Side-chain requirements for a nanobody against a PqqD family protein

The site considered here, on a PqqD family protein from Lysinibacillus, poses a mixed chemical problem. Its strands offer backbone groups for hydrogen bonding, while the neighbouring helices present aromatic and aliphatic side chains among acidic ones. A binder must cover the nonpolar surface without leaving polar groups unpaired. All structures and changes in binding described below come from computation, not experiment.

Target sequence: MRVKKSKYLLSYKEEDEYLIINIYTNQIYALDKFSSFIWEEFDKTPIVSDISKLIAKRTNEDILIIQKDLDGFLNSLSKGGLIKFV

Starting nanobody: QVQLQESGGGLVQPGGSLRLSCAASGFTFSNYAMGWVRQAPGEGREWVSAIRYDGGRTYYADSVKGRFTIARDNVKNTLYLLMDSLKSDDTAVYYCARGPIIQYQEIPDFDYWGQGTQVTVSS

Co-folded model of the target and the binder:
């Protein structure tokens, strides 16, 4: 399963945090530093299982907990129109 | 407990100016990106402007760029929209909006909108 950023976004980065405006839905989003880190990793590592492994290495958390949390996070971004699954 | 209360709307002639205010309470205002969204009669909502939590960056829709200025006062917990060179197409209810913060392990805050303030541009 792969993640792709939506086309209709205005993205602004300052001090490792993104502000994103979805110009299709007219919604404004602020990503915290960790969410912004993951947001950037989509461009490098779009495969969900590889993102899970990256997070596990960084946090020392159980991979099964990370997979569940990442699934929840990705669903929130998808519902916000920020990403789609391919 | 989150409250956003807009004021400063009214009737103005084309080419005129208005300043909108939004008083915020019930949350830490200086942590949130804020914005203005408008809705004309019979239309969907349209984003107008956004401002970063610290006021250091401002963003505008193409339709208002160069005419509108967004500002915030994090001491008074107030958001502003200065509207110059108003056109009839700017007639709408203007809403103050708080941008949700996206966090990895948290359910995002819901969008909060004020009650709106009417701006009418008519000759």
């Amino acid at each position: 399963m792969r993640v792709k950023k939506s086309k209709y976004l205005l993205s602004y980065k300052e001090e490792d945090e993104y502000l994103i405006i979805n110009i299709y839905t007219n919604q404004i989003y602020a990503l915290d530093k960790f969410s912004s880190f993951i947001w950037e990793e989509f461009d490098k590592t779009p495969i969900v299982s590889d993102i899970s492994k990256l997070i596990a290495k960084r946090t020392n958390e159980d991979i099964l907990i990370i997979q569940k949390d990442l699934d929840g996070f990705l669903n929130s971004l998808s519902k916000g129109g920020l990403i789609k699954f391919v | 407990q989150v409250q956003l209360q807009e004021s400063g709307g009214g009737l103005v002639q084309p080419g005129g100016s208005l300043r909108l205010s939004c008083a915020a309470s019930g949350f830490t205002f200086s942590n949130y990106a804020m914005g203005w969204v408008r809705q004309a009669p019979g239309e969907g909502r349209e984003w107008v402007s956004a401002i970063r939590y610290d006021g250091g960056r401002t963003y505008y829709a193409d339709s208002v760029k160069g005419r509108f200025t967004i500002a915030r006062d994090n001491v008074k917990n107030t958001l502003y929209l200065l509207m110059d060179s108003l056109k009839s197409d700017d007639t709408a209810v203007y809403y103050c909006a708080r941008g949700p913060i996206i966090q990895y392990q948290e359910i995002p805050d819901f969008d909060y909108w004020g009650q709106g303030t009417q701006v009418t541009v008519s000759s």

Residues are numbered sequentially along each chain, not by an antibody scheme. Each candidate is compared with the parent sequence, the best design up to that point.

The first candidate, with P100G and Y104W in the binder's CDR3 loop, gives looser predicted binding than the parent sequence. Pro100 rests against target Tyr29 and pairs with the backbone of target Ala30, while Tyr104 lies among the target's helical residues Phe34, Ile38, Ile55, Asp69, Leu70 and Phe73. The candidate cannot be placed reliably on the target, so its new contacts are unknown.

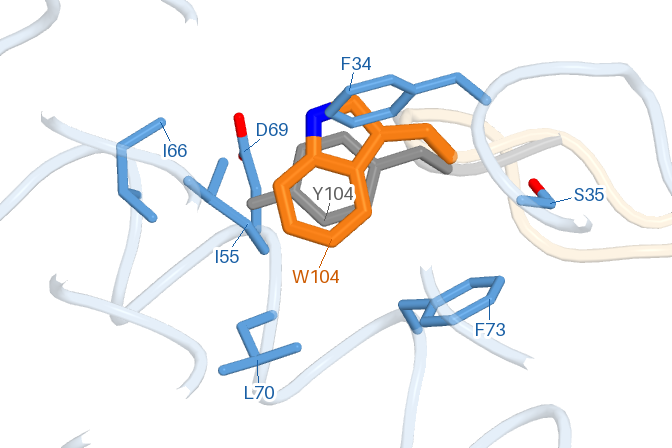
Y104W near target Phe34, Leu70 and Phe73, with the old side chain gray, the new one orange and target residues blue. The close-ups each come from a single predicted structure, whose polar contacts are dashed; a bond that most other predictions lack is treated as absent in the text.

It would seem that Y104W with Q105W leaves predicted affinity lower. In the parent, Tyr104 hydrogen-bonds to the backbone of target Ile66, and Gln105 to target Asp69. Both bonds may be lost, although the modelled complex is too uncertain to show it.

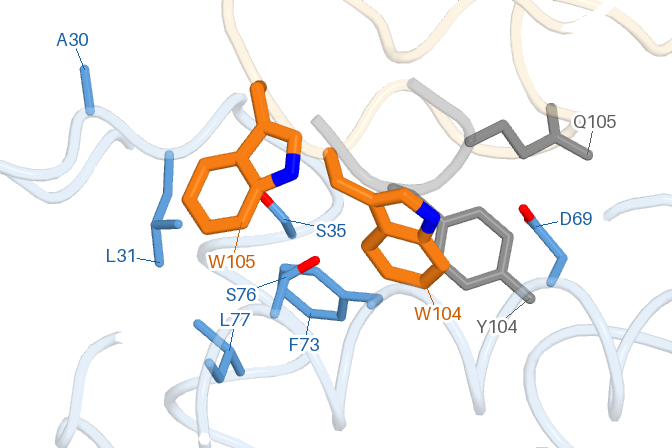
Y104W and Q105W, with target Ser35, Asp69 and Phe73.

The binder with I102F and P108A is predicted to fall far short of the parent sequence. Ile102 fits against target Tyr29, Leu31 and Phe73 and makes backbone hydrogen bonds to target Ala30 and Asp32, whereas Pro108 only grazes target Ser76. A rigid aromatic ring might disturb that pairing, but no dependable structure supports the inference.

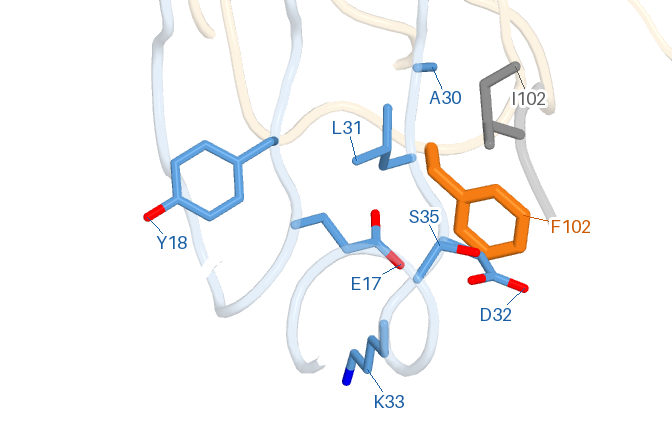
I102F laid onto the parent's pose, with target Ala30, Leu31 and Asp32.

Introducing G99F and P100D produces much looser computed binding. Gly99 lies just within reach of target Ile28, and Pro100 covers target Tyr29. The new arrangement is unresolved, but added bulk and a carboxylate could each be awkward against this largely nonpolar strand.

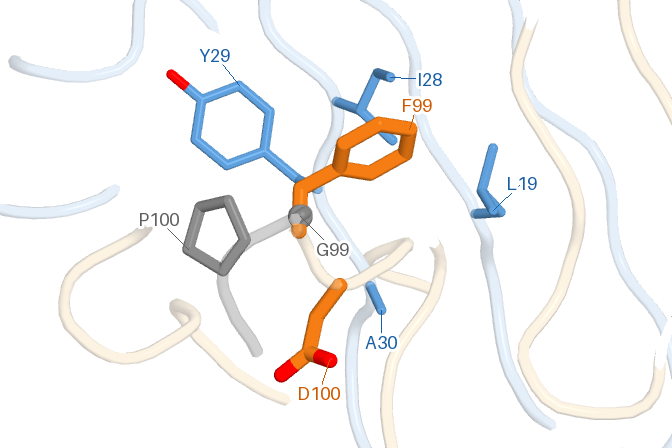
G99F and P100D laid onto the parent's pose, with target Ile28, Tyr29 and Ala30.

The edits Y59N and Y104R appear to leave predicted affinity far lower. Tyr59, in CDR2, lies against target Tyr12 and Leu19. Asparagine offers less surface there, and arginine would bring charge to the hydrophobic patch around binder Tyr104. Without a credible placement, neither explanation can be preferred.

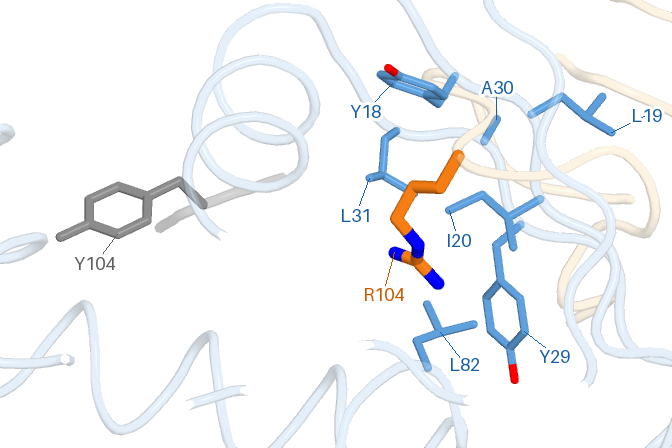
Y104R superimposed on the parent's pose, with target Tyr18, Tyr29 and Leu31.

The candidate with Y59R, Y104F and D111N underperforms the parent sequence by a wide predicted margin. It gives up the ring facing target Tyr12, the hydroxyl of binder Tyr104, and the charge of binder Asp111, which hydrogen-bonds to target Gln27. What the replacements touch remains uncertain.

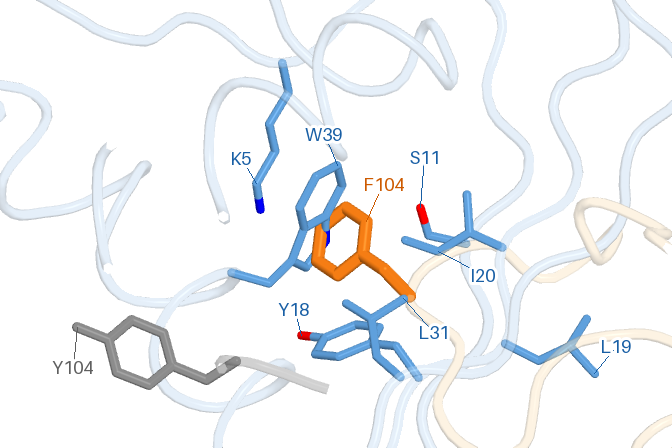
Y104F superimposed on the parent's pose, with target Tyr18, Leu31 and Trp39.

Together, G35K and Y59W produce much looser modelled binding. Gly35, in CDR1, makes glancing contact with target Ile28, so lysine may lack room, and tryptophan may fit target Tyr12 and Leu19 less well than tyrosine. No trustworthy geometry emerges to test either idea.

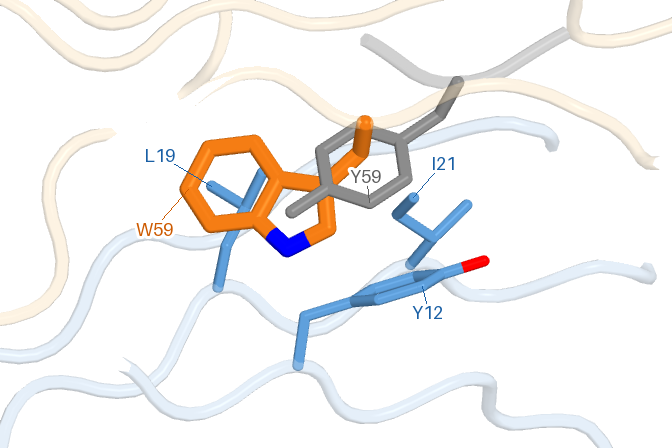
Y59W, with target Tyr12, Leu19 and Ile21.

It would seem that Q103W with Y104M lowers the expected affinity. Gln103 lies against target Asp32, a polar partner for a large indole, and methionine replaces the ring of binder Tyr104 with a flexible chain. Poorer packing is plausible, though the candidate's position is ill defined.

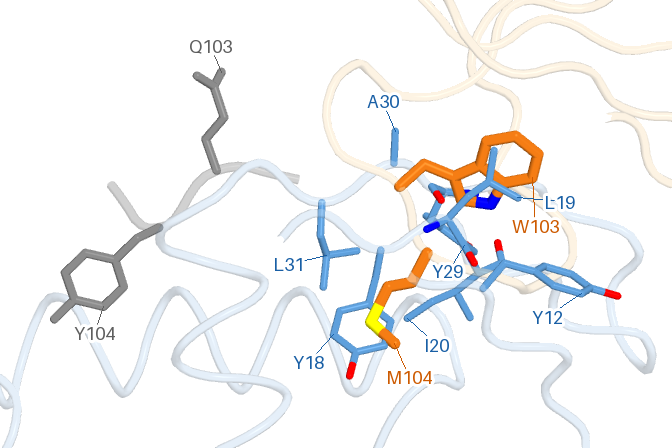
Q103W and Y104M laid onto the parent's pose, with target Tyr18, Tyr29 and Leu31.

The binder with P100G, Y104W and F110Y is predicted to outbind the parent sequence by a large margin, and it becomes the new parent. Gly100 gives up proline's contact with target Tyr29 but pairs with the backbone of target Ile28 as well as Ala30. Trp104 occupies the same hydrophobic patch as tyrosine, without the bond to target Ile66. Where Phe110 has no lasting contact, Tyr110 lies against target Tyr29 and Lys79. Binder Val37 also reaches target Asn26, and binder Ile102 reaches target Leu77.

Only F110Y separates this candidate from the first, so it accounts for the reversal in this background. Tyr110 may restore the cover on target Tyr29 that is lost with proline. Whether the other two edits help individually is not established.

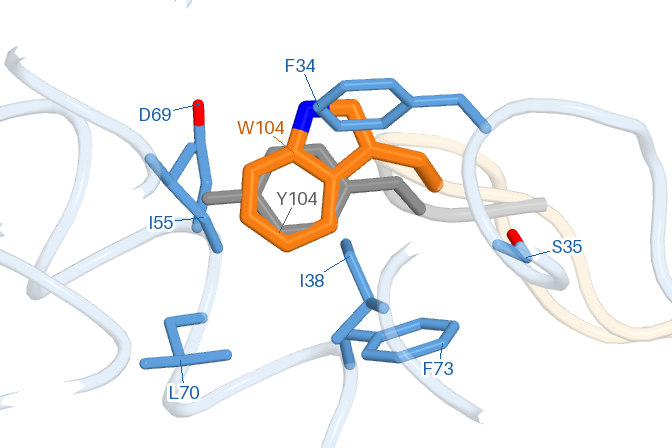
Y104W, with target Phe34, Ile38, Ile55, Leu70 and Phe73.

Compared with this parent, R52G and D111H produce much looser predicted binding. Arg52 only brushes target Glu14 and Glu15, though its charge may still attract them, and Asp111 contacts target Gln27 and hydrogen-bonds to target Tyr29. Either loss could matter, and the new contacts cannot be assigned.

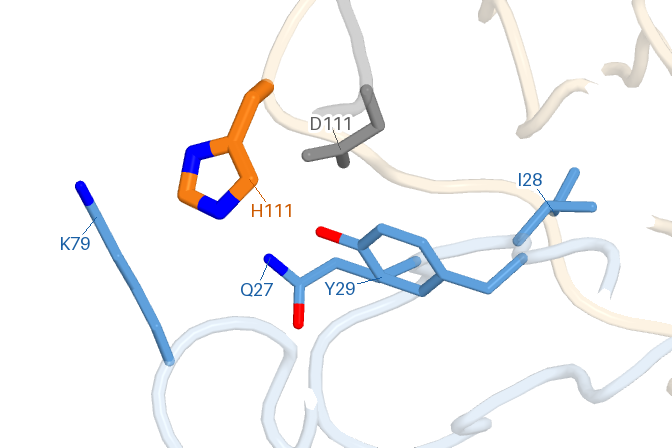
D111H laid onto the parent's pose, with target Gln27, Tyr29 and Lys79.

The combination of I102L, Q103F and Y110L seems to leave computed affinity far lower. It alters the branching of Ile102, puts a nonpolar ring at the position facing target Asp32, and removes the aromatic partner of target Tyr29 and Lys79. The result agrees with a role for Tyr110, but the edits are confounded and the binding mode is unsettled.

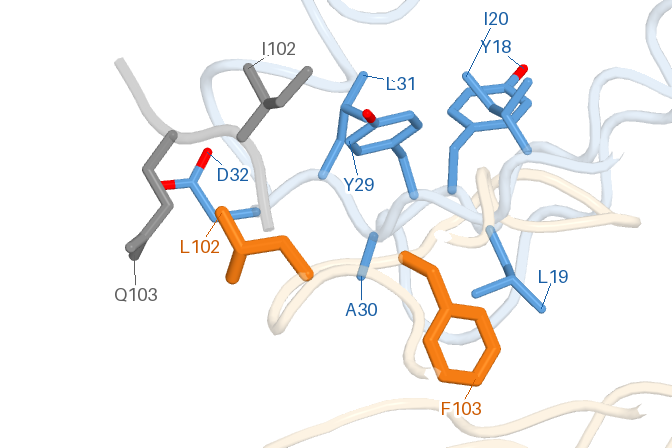
I102L and Q103F superimposed on the parent's pose, with target Tyr29, Leu31 and Asp32.

The binder with Y59W, W104V and P108Y is expected to underperform the parent sequence greatly. Valine is probably too small to span the helical patch that Trp104 covers, while the other edits enlarge the residues facing target Tyr12 and Ser76. The model offers no firm placement.

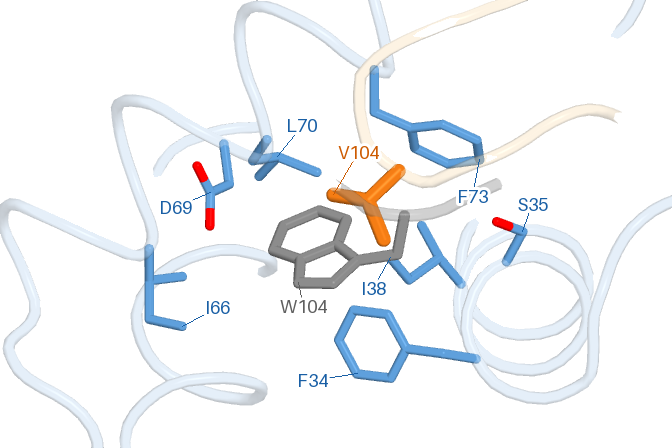
W104V, with target Phe34, Ile38, Leu70 and Phe73.

The pair G100Y and I102T produces much looser modelled binding. Tyr100 keeps the backbone pairing and adds contact with target Gln27 and Tyr29. Thr102 still touches target Leu31 and Phe73 and gains backbone hydrogen bonds, but loses isoleucine's packing with target Tyr29, Ser76 and Leu77. Binder Tyr110 leaves target Tyr29 and Lys79, and binder Asp111 loses its bond to Tyr29, perhaps displaced by the new ring. A new salt bridge from binder Arg52 to target Glu15 does not compensate.

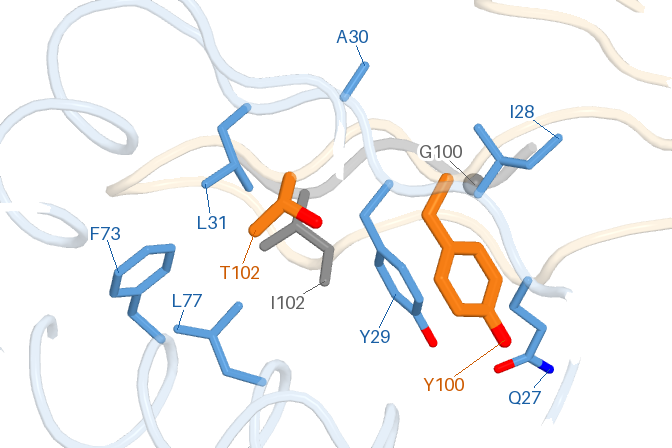
G100Y and I102T, with target Gln27, Tyr29, Leu31 and Phe73.

It would seem that I101N, I102N and D111M leave predicted affinity far lower. Ile101 scarcely meets the target, but Ile102 sits in mostly nonpolar surroundings that should suit an amide poorly, and methionine is unlikely to reproduce the bond from Asp111 to target Tyr29. This reasoning rests on the parent alone, since the candidate's complex is unreliable.

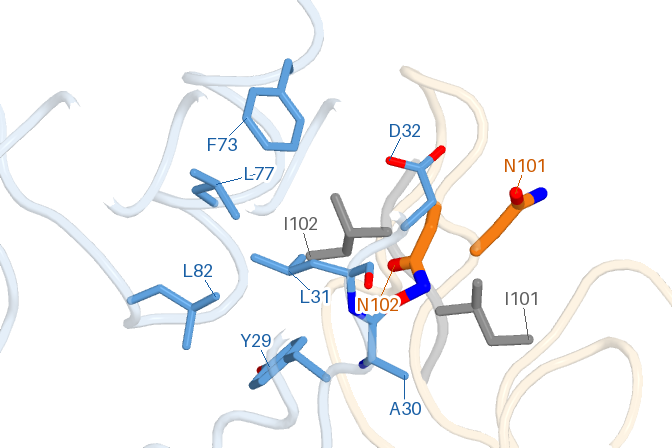
I101N and I102N, with target Tyr29, Leu31, Phe73 and Leu77.

The binder with R57S and Q105W is predicted to outbind the parent sequence, and both edits are carried forward. Ser57 replaces arginine's salt bridge to target Glu14 with a hydrogen bond. Trp105 exchanges glutamine's bond to target Asp69 for packing against target Phe34, plausibly burying more aromatic surface. Elsewhere, binder Arg52 forms a salt bridge with target Glu15, Ala33 meets target Leu19, and Asp111 bonds to target Gln27. Neither edit can be credited alone.

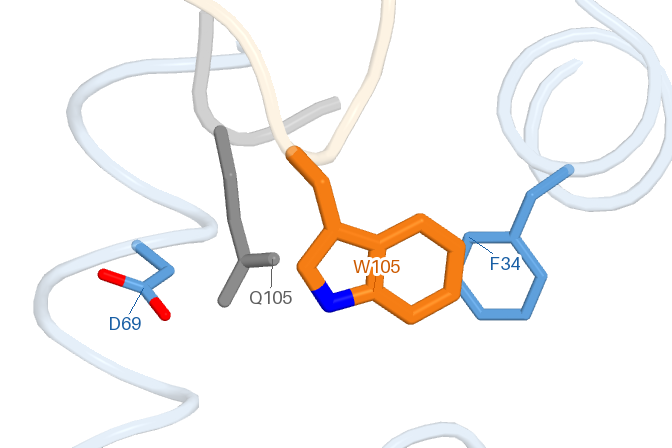
Q105W, with target Phe34 and Asp69.

Relative to that parent, Q103R and I107A produce tighter predicted binding, and both are kept. Arg103 lies against target Asp32 as glutamine does, and may complement its charge, although no salt bridge appears. Neither Ile107 nor Ala107 makes sustained contact, so the edited positions explain little directly. Binder Ile102 and Trp104 gain backbone hydrogen bonds to target Ser35 and Asp32, respectively, and binder Trp47 reaches target Ile28, which suggests a small shift in seating.

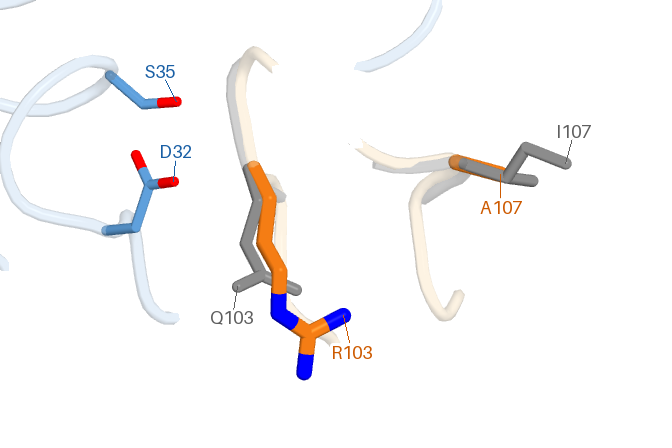
Q103R and I107A, with target Asp32 and Ser35.

This candidate is the best overall. It carries R57S, P100G, Q103R, Y104W, Q105W, I107A and F110Y, has a confidently modelled interface, and is predicted to bind far better than the starting nanobody.

Final sequence: QVQLQESGGGLVQPGGSLRLSCAASGFTFSNYAMGWVRQAPGEGREWVSAIRYDGGSTYYADSVKGRFTIARDNVKNTLYLLMDSLKSDDTAVYYCARGGIIRWWEAPDYDYWGQGTQVTVSS

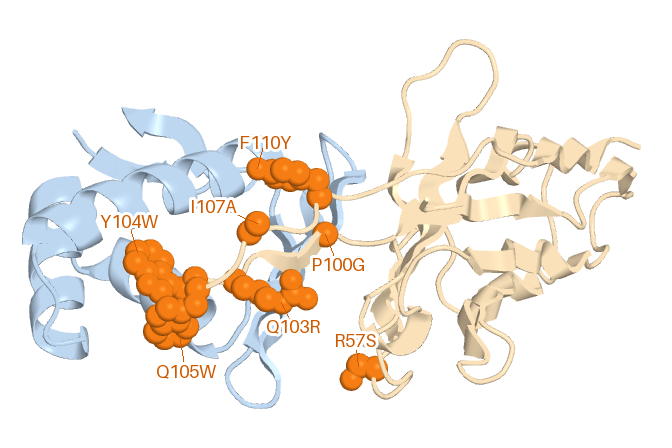
The whole final complex, with the target pale blue, the binder pale orange and the side chains that differ from the start as orange spheres.

The predictions favor a CDR3 that pairs its backbone with the target from Ile28 to Asp32 while covering the adjacent helices. On the binder, this means glycine at 100, isoleucine at 102, a large aromatic at 104 and tyrosine at 110, the last having the most direct support. Tryptophan at 105 and arginine at 103 suit target Phe34 and Asp32, though each is favored only as part of a pair. Around this core, the favored design keeps Asp111 bonded to target Tyr29, Tyr59 against target Tyr12 and Leu19, Arg52 and Ser57 as partners for the target's glutamates, and framework Trp47 against target Ile21 and Asn26.

With the caution that these edits all come in combinations, the predictions disfavor polar or reshaped side chains at binder position 102, nonaromatic ones at 104 and 110, added bulk at 35, 99 and 100, and replacement of Arg52, Tyr59 or Asp111. They also suggest that edits disfavored in one combination can belong to a favored one once another residue supports them.